# Minibinder design against a Caenorhabditis bovis SCP2 domain-containing protein

The target was an SCP2 domain-containing protein from Caenorhabditis bovis.

Target sequence: MPSKELSSNFIFGVMRSEIEEGKNEALEKIKGVIEIRITVEGIEKLVFTFDLRSRPGIAKREKLEPKPDAMMTIEDENFVKICSGDLDPVQAFIMRKFVARGDFLLMQNIVAIIGQALRNERRRRREKAAQNPVPEITAHQRAQSVEQH

Starting binder: VSQEEIHRRVRRRFLARNPEYKEDYAEYEAEELEAEDEELSEEEEEEVDRLLRILLRLARERNRKLAAQ

All structures were modeled, and the effects on binding are computed estimates that have not been tested experimentally.

## Round 1: Binder position 62

Predicted affinity was essentially unchanged after mutating arginine 62 to glutamine. This helix 3 arginine only grazed target Asp88 and Gln91, and glutamine kept a faint contact with Asp88, so there was apparently little to lose. The starting binder remained the reference, the best design so far.

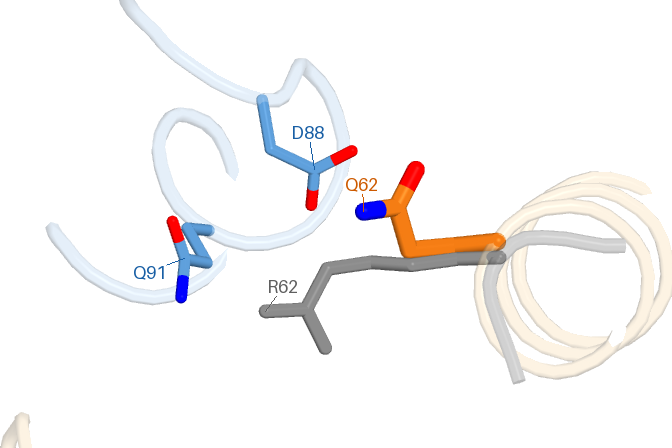
Arginine 62 to glutamine near Asp88 and Gln91, with the old side chain gray, the new one orange and target residues blue. Here and below, any dashes link polar atoms that lie close in one sampled model; some don't hold up in repeat predictions, and the text doesn't count them.

## Round 2: Binder position 7

The histidine 7 to tryptophan variant lost a great deal of predicted affinity. From helix 1, histidine packed against target Phe93, Val99 and Ala100 and hydrogen bonded to the Ala100 backbone. Tryptophan kept that bond and Phe93, but traded the Val99 and Ala100 packing for Phe104. Binder Gln3 also lost its hold on Ala100, suggesting that the larger ring disturbed the fit along this target strand. His7 stayed.

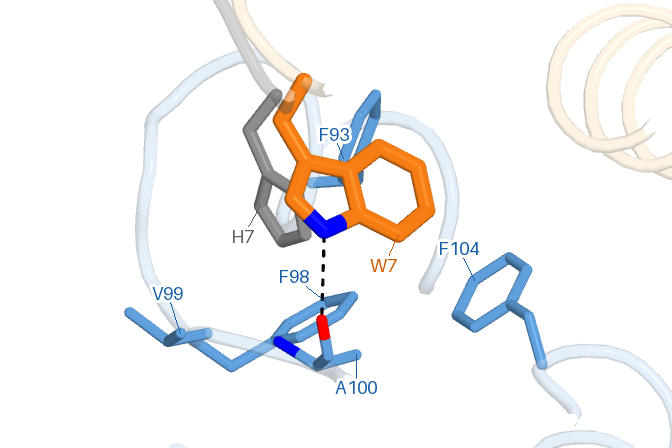
Histidine 7 to tryptophan, with target Phe93, Phe98, Val99, Ala100 and Phe104.

## Round 3: Binder position 54

In silico, the isoleucine 54 to valine variant's affinity improved over the reference. Both side chains reached from helix 3 to target Phe104 and Leu105, so the contacts did not explain the gain. Valine, one carbon smaller, may have fitted this hydrophobic patch more comfortably. The variant became the reference.

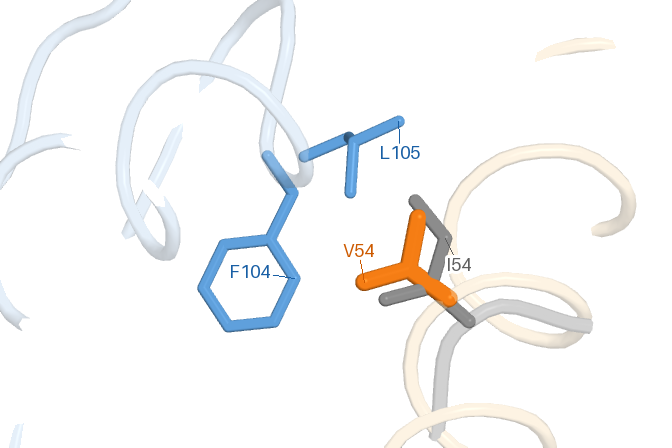
Isoleucine 54 to valine beside target Phe104 and Leu105.

## Round 4: Binder positions 3 and 29

With glutamine 3 to leucine and glutamate 29 to leucine together, predicted binding improved. On helix 1, Gln3 had packed against target Val99, Ala100 and Arg101, hydrogen bonding to Arg101 and the Ala100 backbone. Leucine gave up those bonds but still lay against Val99 and Arg101. On helix 2, Glu29 had no stable target contact, whereas leucine brushed Ile94 and Arg96.

Elsewhere, binder Arg11 gained a hydrogen bond to the target Ile94 backbone, binder Tyr21 reached Ile94, and binder Leu58 reached target Pro89. The interface may have settled more closely, though neither mutation could be credited alone. Both entered the reference.

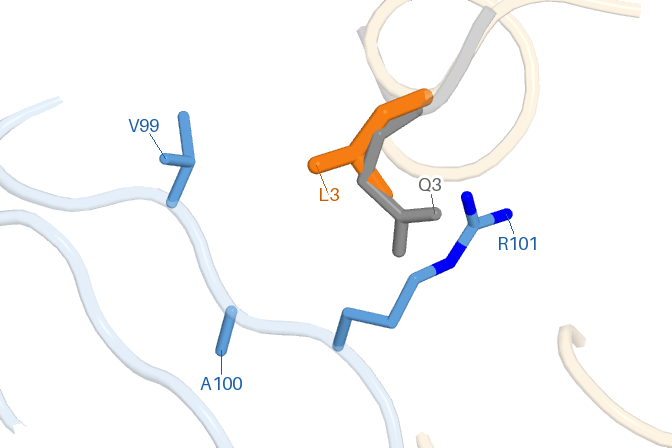
Glutamine 3 to leucine, with target Val99, Ala100 and Arg101.

## Round 5: Binder position 7

Mutating histidine 7 to glutamate strongly disfavored binding in the model. Glutamate kept only the contact with target Phe93, losing the packing on Val99 and Ala100 and the backbone hydrogen bond. A carboxylate cannot donate a hydrogen bond and is costly to bury. Together with round 2, this suggested that the site needed both histidine's compact ring and its hydrogen bonding. The reference was unchanged.

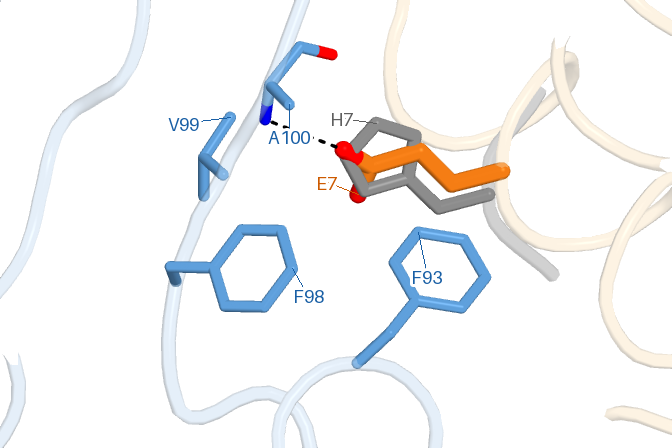
Histidine 7 to glutamate, with target Phe93, Phe98, Val99 and Ala100.

## Round 6: Binder position 58

Computed affinity was reduced after mutating leucine 58 to phenylalanine. Both helix 3 side chains rested against target Pro89, Val90 and Gln108, so the contacts offered no clear cause. A rigid aromatic ring may have suited this surface less well than a smaller aliphatic group. Leu58 was retained.

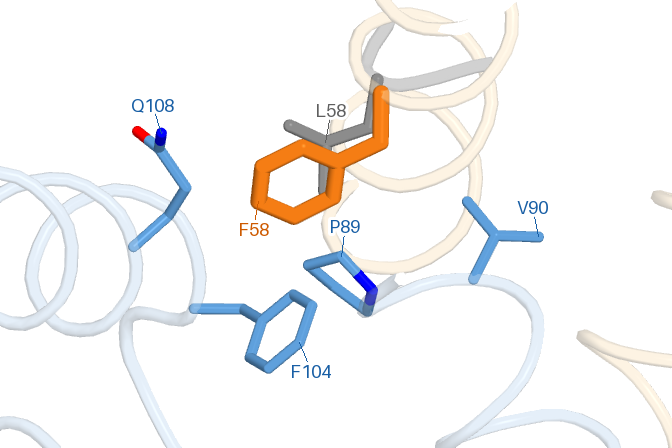
Leucine 58 to phenylalanine, with target Pro89, Val90, Phe104 and Gln108.

## Round 7: Binder position 54

The valine 54 to tryptophan variant lost affinity in the prediction. Valine packed against target Phe104 and Leu105. Tryptophan kept Phe104, reached Phe98 and hydrogen bonded to Gln108, but left Leu105. The new contacts did not compensate, and since valine had also outperformed isoleucine, the site appeared to prefer a small side chain. Val54 stayed.

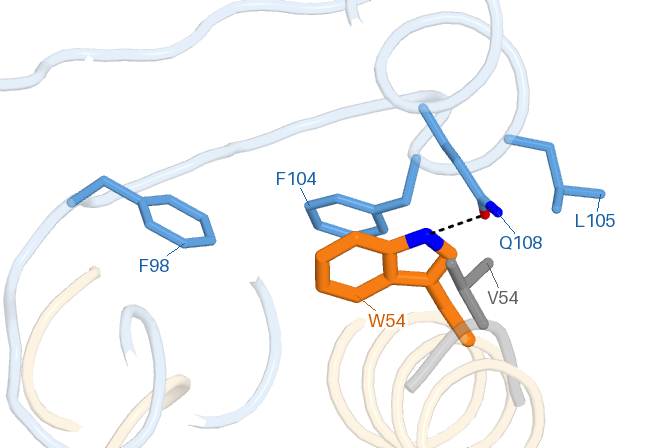
Valine 54 to tryptophan, with target Phe98, Phe104, Leu105 and Gln108.

## Round 8: Binder positions 51 and 58

With leucine 51 to phenylalanine and leucine 58 to isoleucine, modeled affinity was on par with the reference. On helix 3, Phe51 kept leucine's contacts with target Phe93 and Phe104 and added Ala100. Ile58 held on to target Val90 and Gln108 but lost Pro89. The mutations may have offset each other, or each may have mattered little. Neither was carried forward.

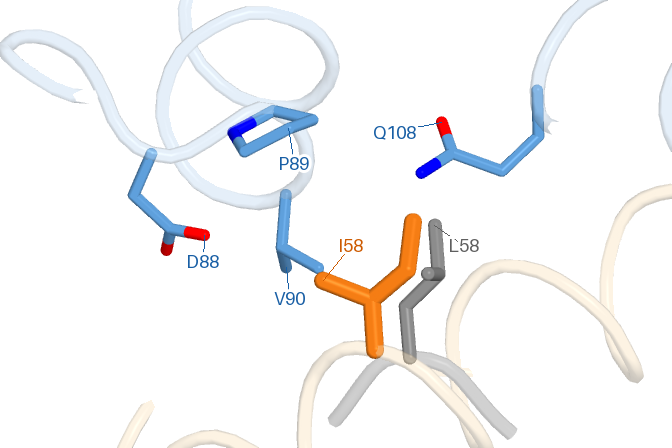
Leucine 58 to isoleucine, with target Asp88, Pro89, Val90 and Gln108.

## Round 9: Binder positions 15 and 47

For leucine 15 to phenylalanine combined with glutamate 47 to leucine, predicted binding deteriorated. On helix 1, phenylalanine turned a glancing contact with target Ile94 into firmer packing. On helix 3, Leu47 gave up glutamate's salt bridge to target Arg101 and only skimmed Phe104.

Binder Tyr25 gained contact with target Gln91, but binder Arg11 lost its bond to the Ile94 backbone and binder Tyr21 left Val90. The missing salt bridge was a plausible cost, although the two mutations were not separated. Both were dropped.

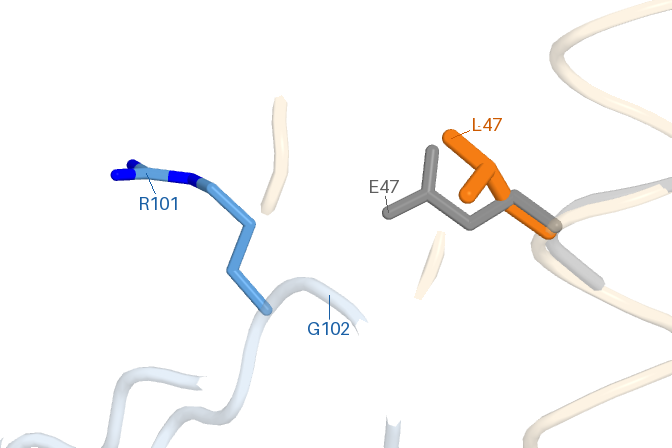
Glutamate 47 to leucine near target Arg101 and Gly102.

## Round 10: Binder position 14

Mutating phenylalanine 14 to leucine in helix 1 favored binding in the model. Phenylalanine touched target Val90 and Ile94, and leucine only Ile94, but the neighbors gained. Binder Leu15 now packed against Ile94, binder Tyr21 hydrogen bonded to target Asp88, and binder Tyr25 packed against target Gln91. Binder Tyr28 lost a hydrogen bond to the target Met95 backbone. Removing the ring may have let helices 1 and 2 seat better around Ile94. This variant became the reference.

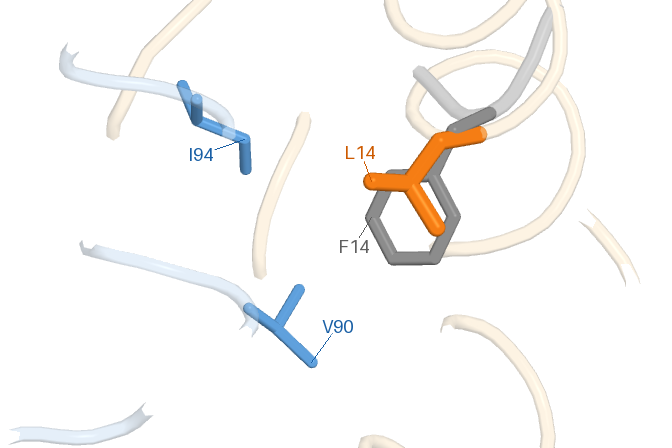
Phenylalanine 14 to leucine beside target Val90 and Ile94.

## Round 11: Binder positions 32 and 55

Predicted affinity was sharply reduced after mutating glutamate 32 to tyrosine and leucine 55 to glutamate. In the reference, Glu32 on helix 2 formed a salt bridge with target Arg96, and Leu55 on helix 3 lay against target Val90, Phe93 and Phe104. The variant could not be placed reliably on the target, so its contacts were unknown. Removing a charge pair or putting a charge into a hydrophobic patch could each have contributed. The reference stood.

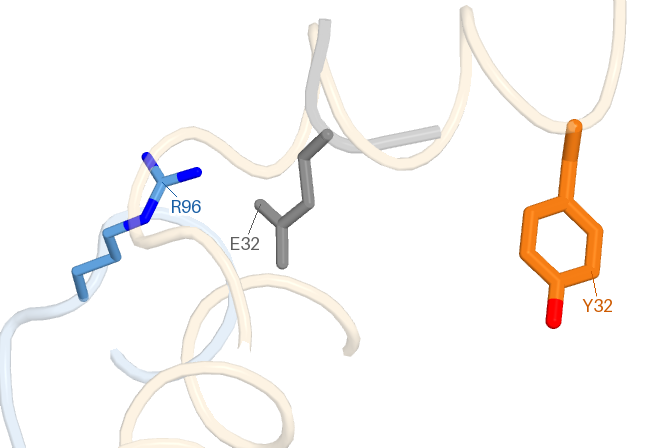
Glutamate 32 to tyrosine near target Arg96, with the variant overlaid on the reference pose.

## Round 12: Binder position 62

The arginine 62 to glycine variant lost predicted affinity. In this reference, unlike in round 1, Arg62 packed against target Asp88 and formed a salt bridge with it. Glycine made no lasting contact, and it also tends to destabilize helices. Either effect could explain why glycine was costly when glutamine had earlier been tolerated. Arg62 was kept.

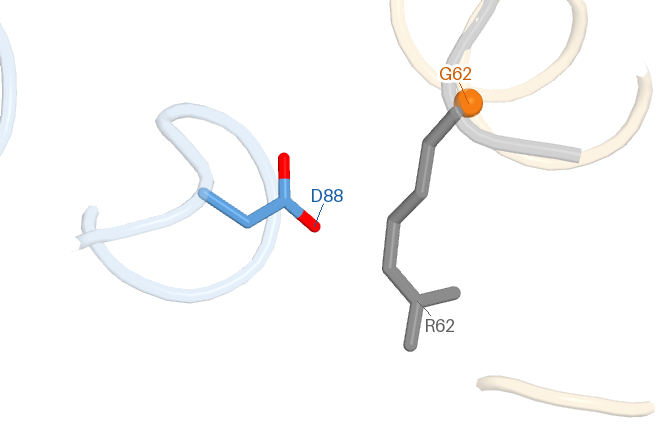
Arginine 62 to glycine near target Asp88.

## Round 13: Binder positions 15 and 58

With leucine 15 to lysine and leucine 58 to isoleucine, computed affinity fell far below the reference. Leu15 had packed against target Ile94, and Leu58 against Pro89, Val90 and Gln108. The variant had no dependable binding pose. Because Ile58 had been tolerated in round 8, a charged lysine beside hydrophobic Ile94 was the likelier cause, though that earlier design differed at other positions. Neither mutation was adopted.

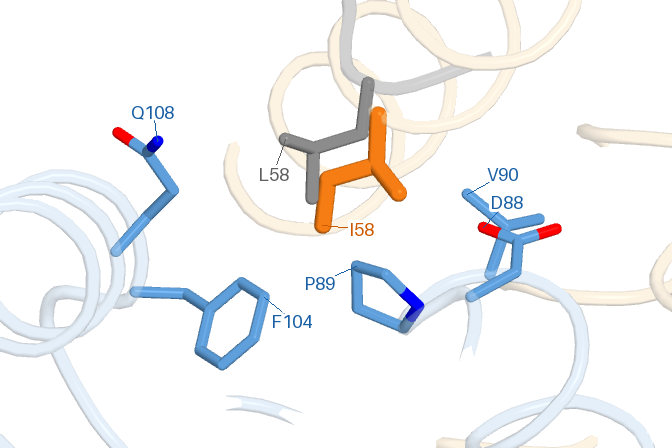
Leucine 58 to isoleucine, overlaid on the reference pose, with target Asp88, Pro89, Val90, Phe104 and Gln108.

## Round 14: Binder position 55

For leucine 55 to valine, modeled binding deteriorated badly. Leucine spanned target Val90, Phe93 and Phe104, while the shorter valine reached only Phe93. Binder Leu15 also came away from target Ile94. Consistent with round 11, this position seemed to need a hydrophobic side chain long enough to fill the patch. Leu55 stayed.

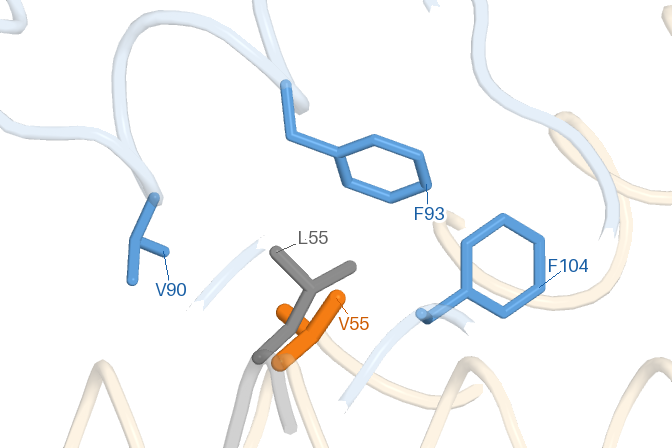
Leucine 55 to valine, with target Val90, Phe93 and Phe104.

## Round 15: Binder positions 3 and 54

Together, leucine 3 to glutamate and valine 54 to isoleucine strongly disfavored predicted binding. Glu3 formed a salt bridge with target Arg101 but lost leucine's contact with Val99. Ile54 kept target Phe104 and Leu105 but lacked the Gln108 contact that valine now made.

Binder Glu47 lost its own salt bridge to Arg101, so the new charge pair may merely have replaced an existing one. Binder Arg11 also lost its bond to the target Ile94 backbone. Isoleucine had already trailed valine in round 3, so both mutations may have contributed. The reference was unchanged.

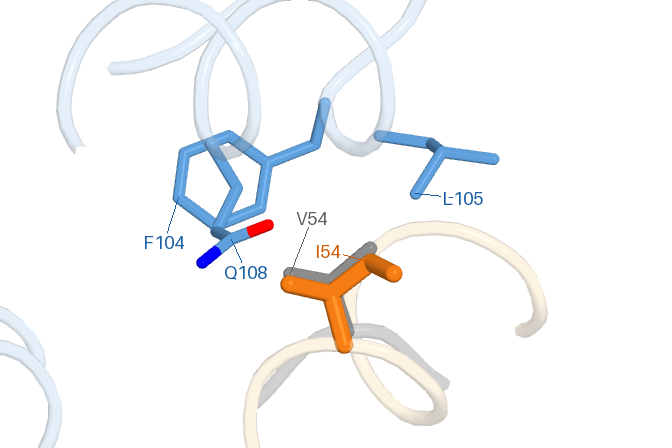
Valine 54 to isoleucine, with target Phe104, Leu105 and Gln108.

## Round 16: Binder positions 28 and 51

Modeled affinity was reduced after mutating tyrosine 28 to valine and leucine 51 to phenylalanine. On helix 2, Val28 packed against target Met95 and Arg96 but could not make tyrosine's hydrogen bond to Arg96. Phe51 again added target Ala100 to the Phe93 and Phe104 contacts.

Target Gln91 exchanged its contacts with binder Tyr25 for binder Tyr21 and Asp24, and binder Leu15 left target Ile94. Since Phe51 had been tolerated in round 8, losing the tyrosine was a plausible but unproven cause. Both mutations were discarded.

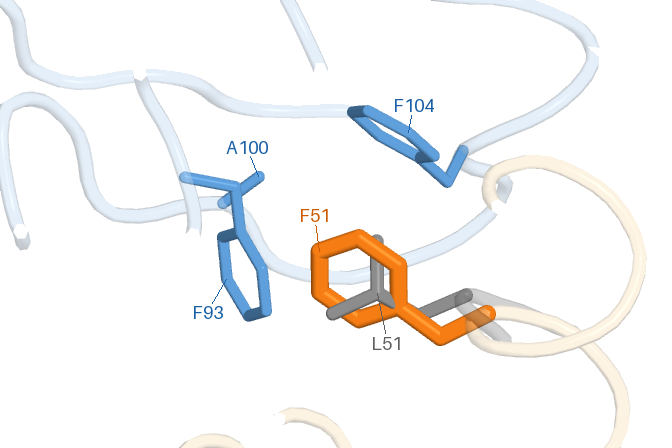
Leucine 51 to phenylalanine, with target Phe93, Ala100 and Phe104.

## Final design

The best design was the round 10 variant, which carried glutamine 3 to leucine, phenylalanine 14 to leucine, glutamate 29 to leucine and isoleucine 54 to valine. Its interface was modeled with confidence, and it was predicted to bind far better than the starting binder.

Final sequence: VSLEEIHRRVRRRLLARNPEYKEDYAEYLAEELEAEDEELSEEEEEEVDRLLRVLLRLARERNRKLAAQ

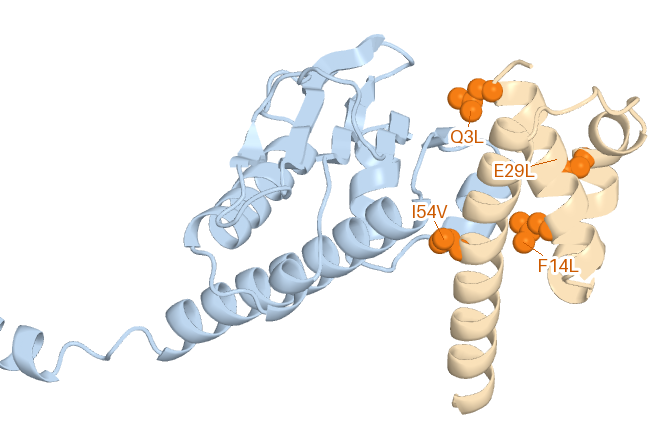
The final complex, with the target pale blue, the binder pale orange and side chains that differ from the start as orange spheres.

## What the target wanted from a binder

The predictions favored well-fitted aliphatic side chains over the target's hydrophobic surface. Binder Leu55 spanned target Val90, Phe93 and Phe104, flanked by Leu51, Leu58 and a small valine at 54. Binder Leu14, Leu15 and Leu29 gathered around target Ile94. Along the target's Val99 to Arg101 strand, binder His7 supplied packing and a backbone hydrogen bond, with Leu3 nearby.

Polar contacts surrounded this core. Binder Glu32, Glu47 and Arg62 paired with target Arg96, Arg101 and Asp88, respectively, while binder Arg11, Tyr21, Tyr25 and Tyr28 made hydrogen bonds. Of these, only Arg62 was mutated alone.

The predictions disfavored large aromatic rings at binder positions 7, 14, 54 and 58, a shorter side chain at 55, glutamate at 7 and glycine at 62. Charges at 3, 15 and 55 also appeared worth avoiding, although that evidence came only from paired mutations.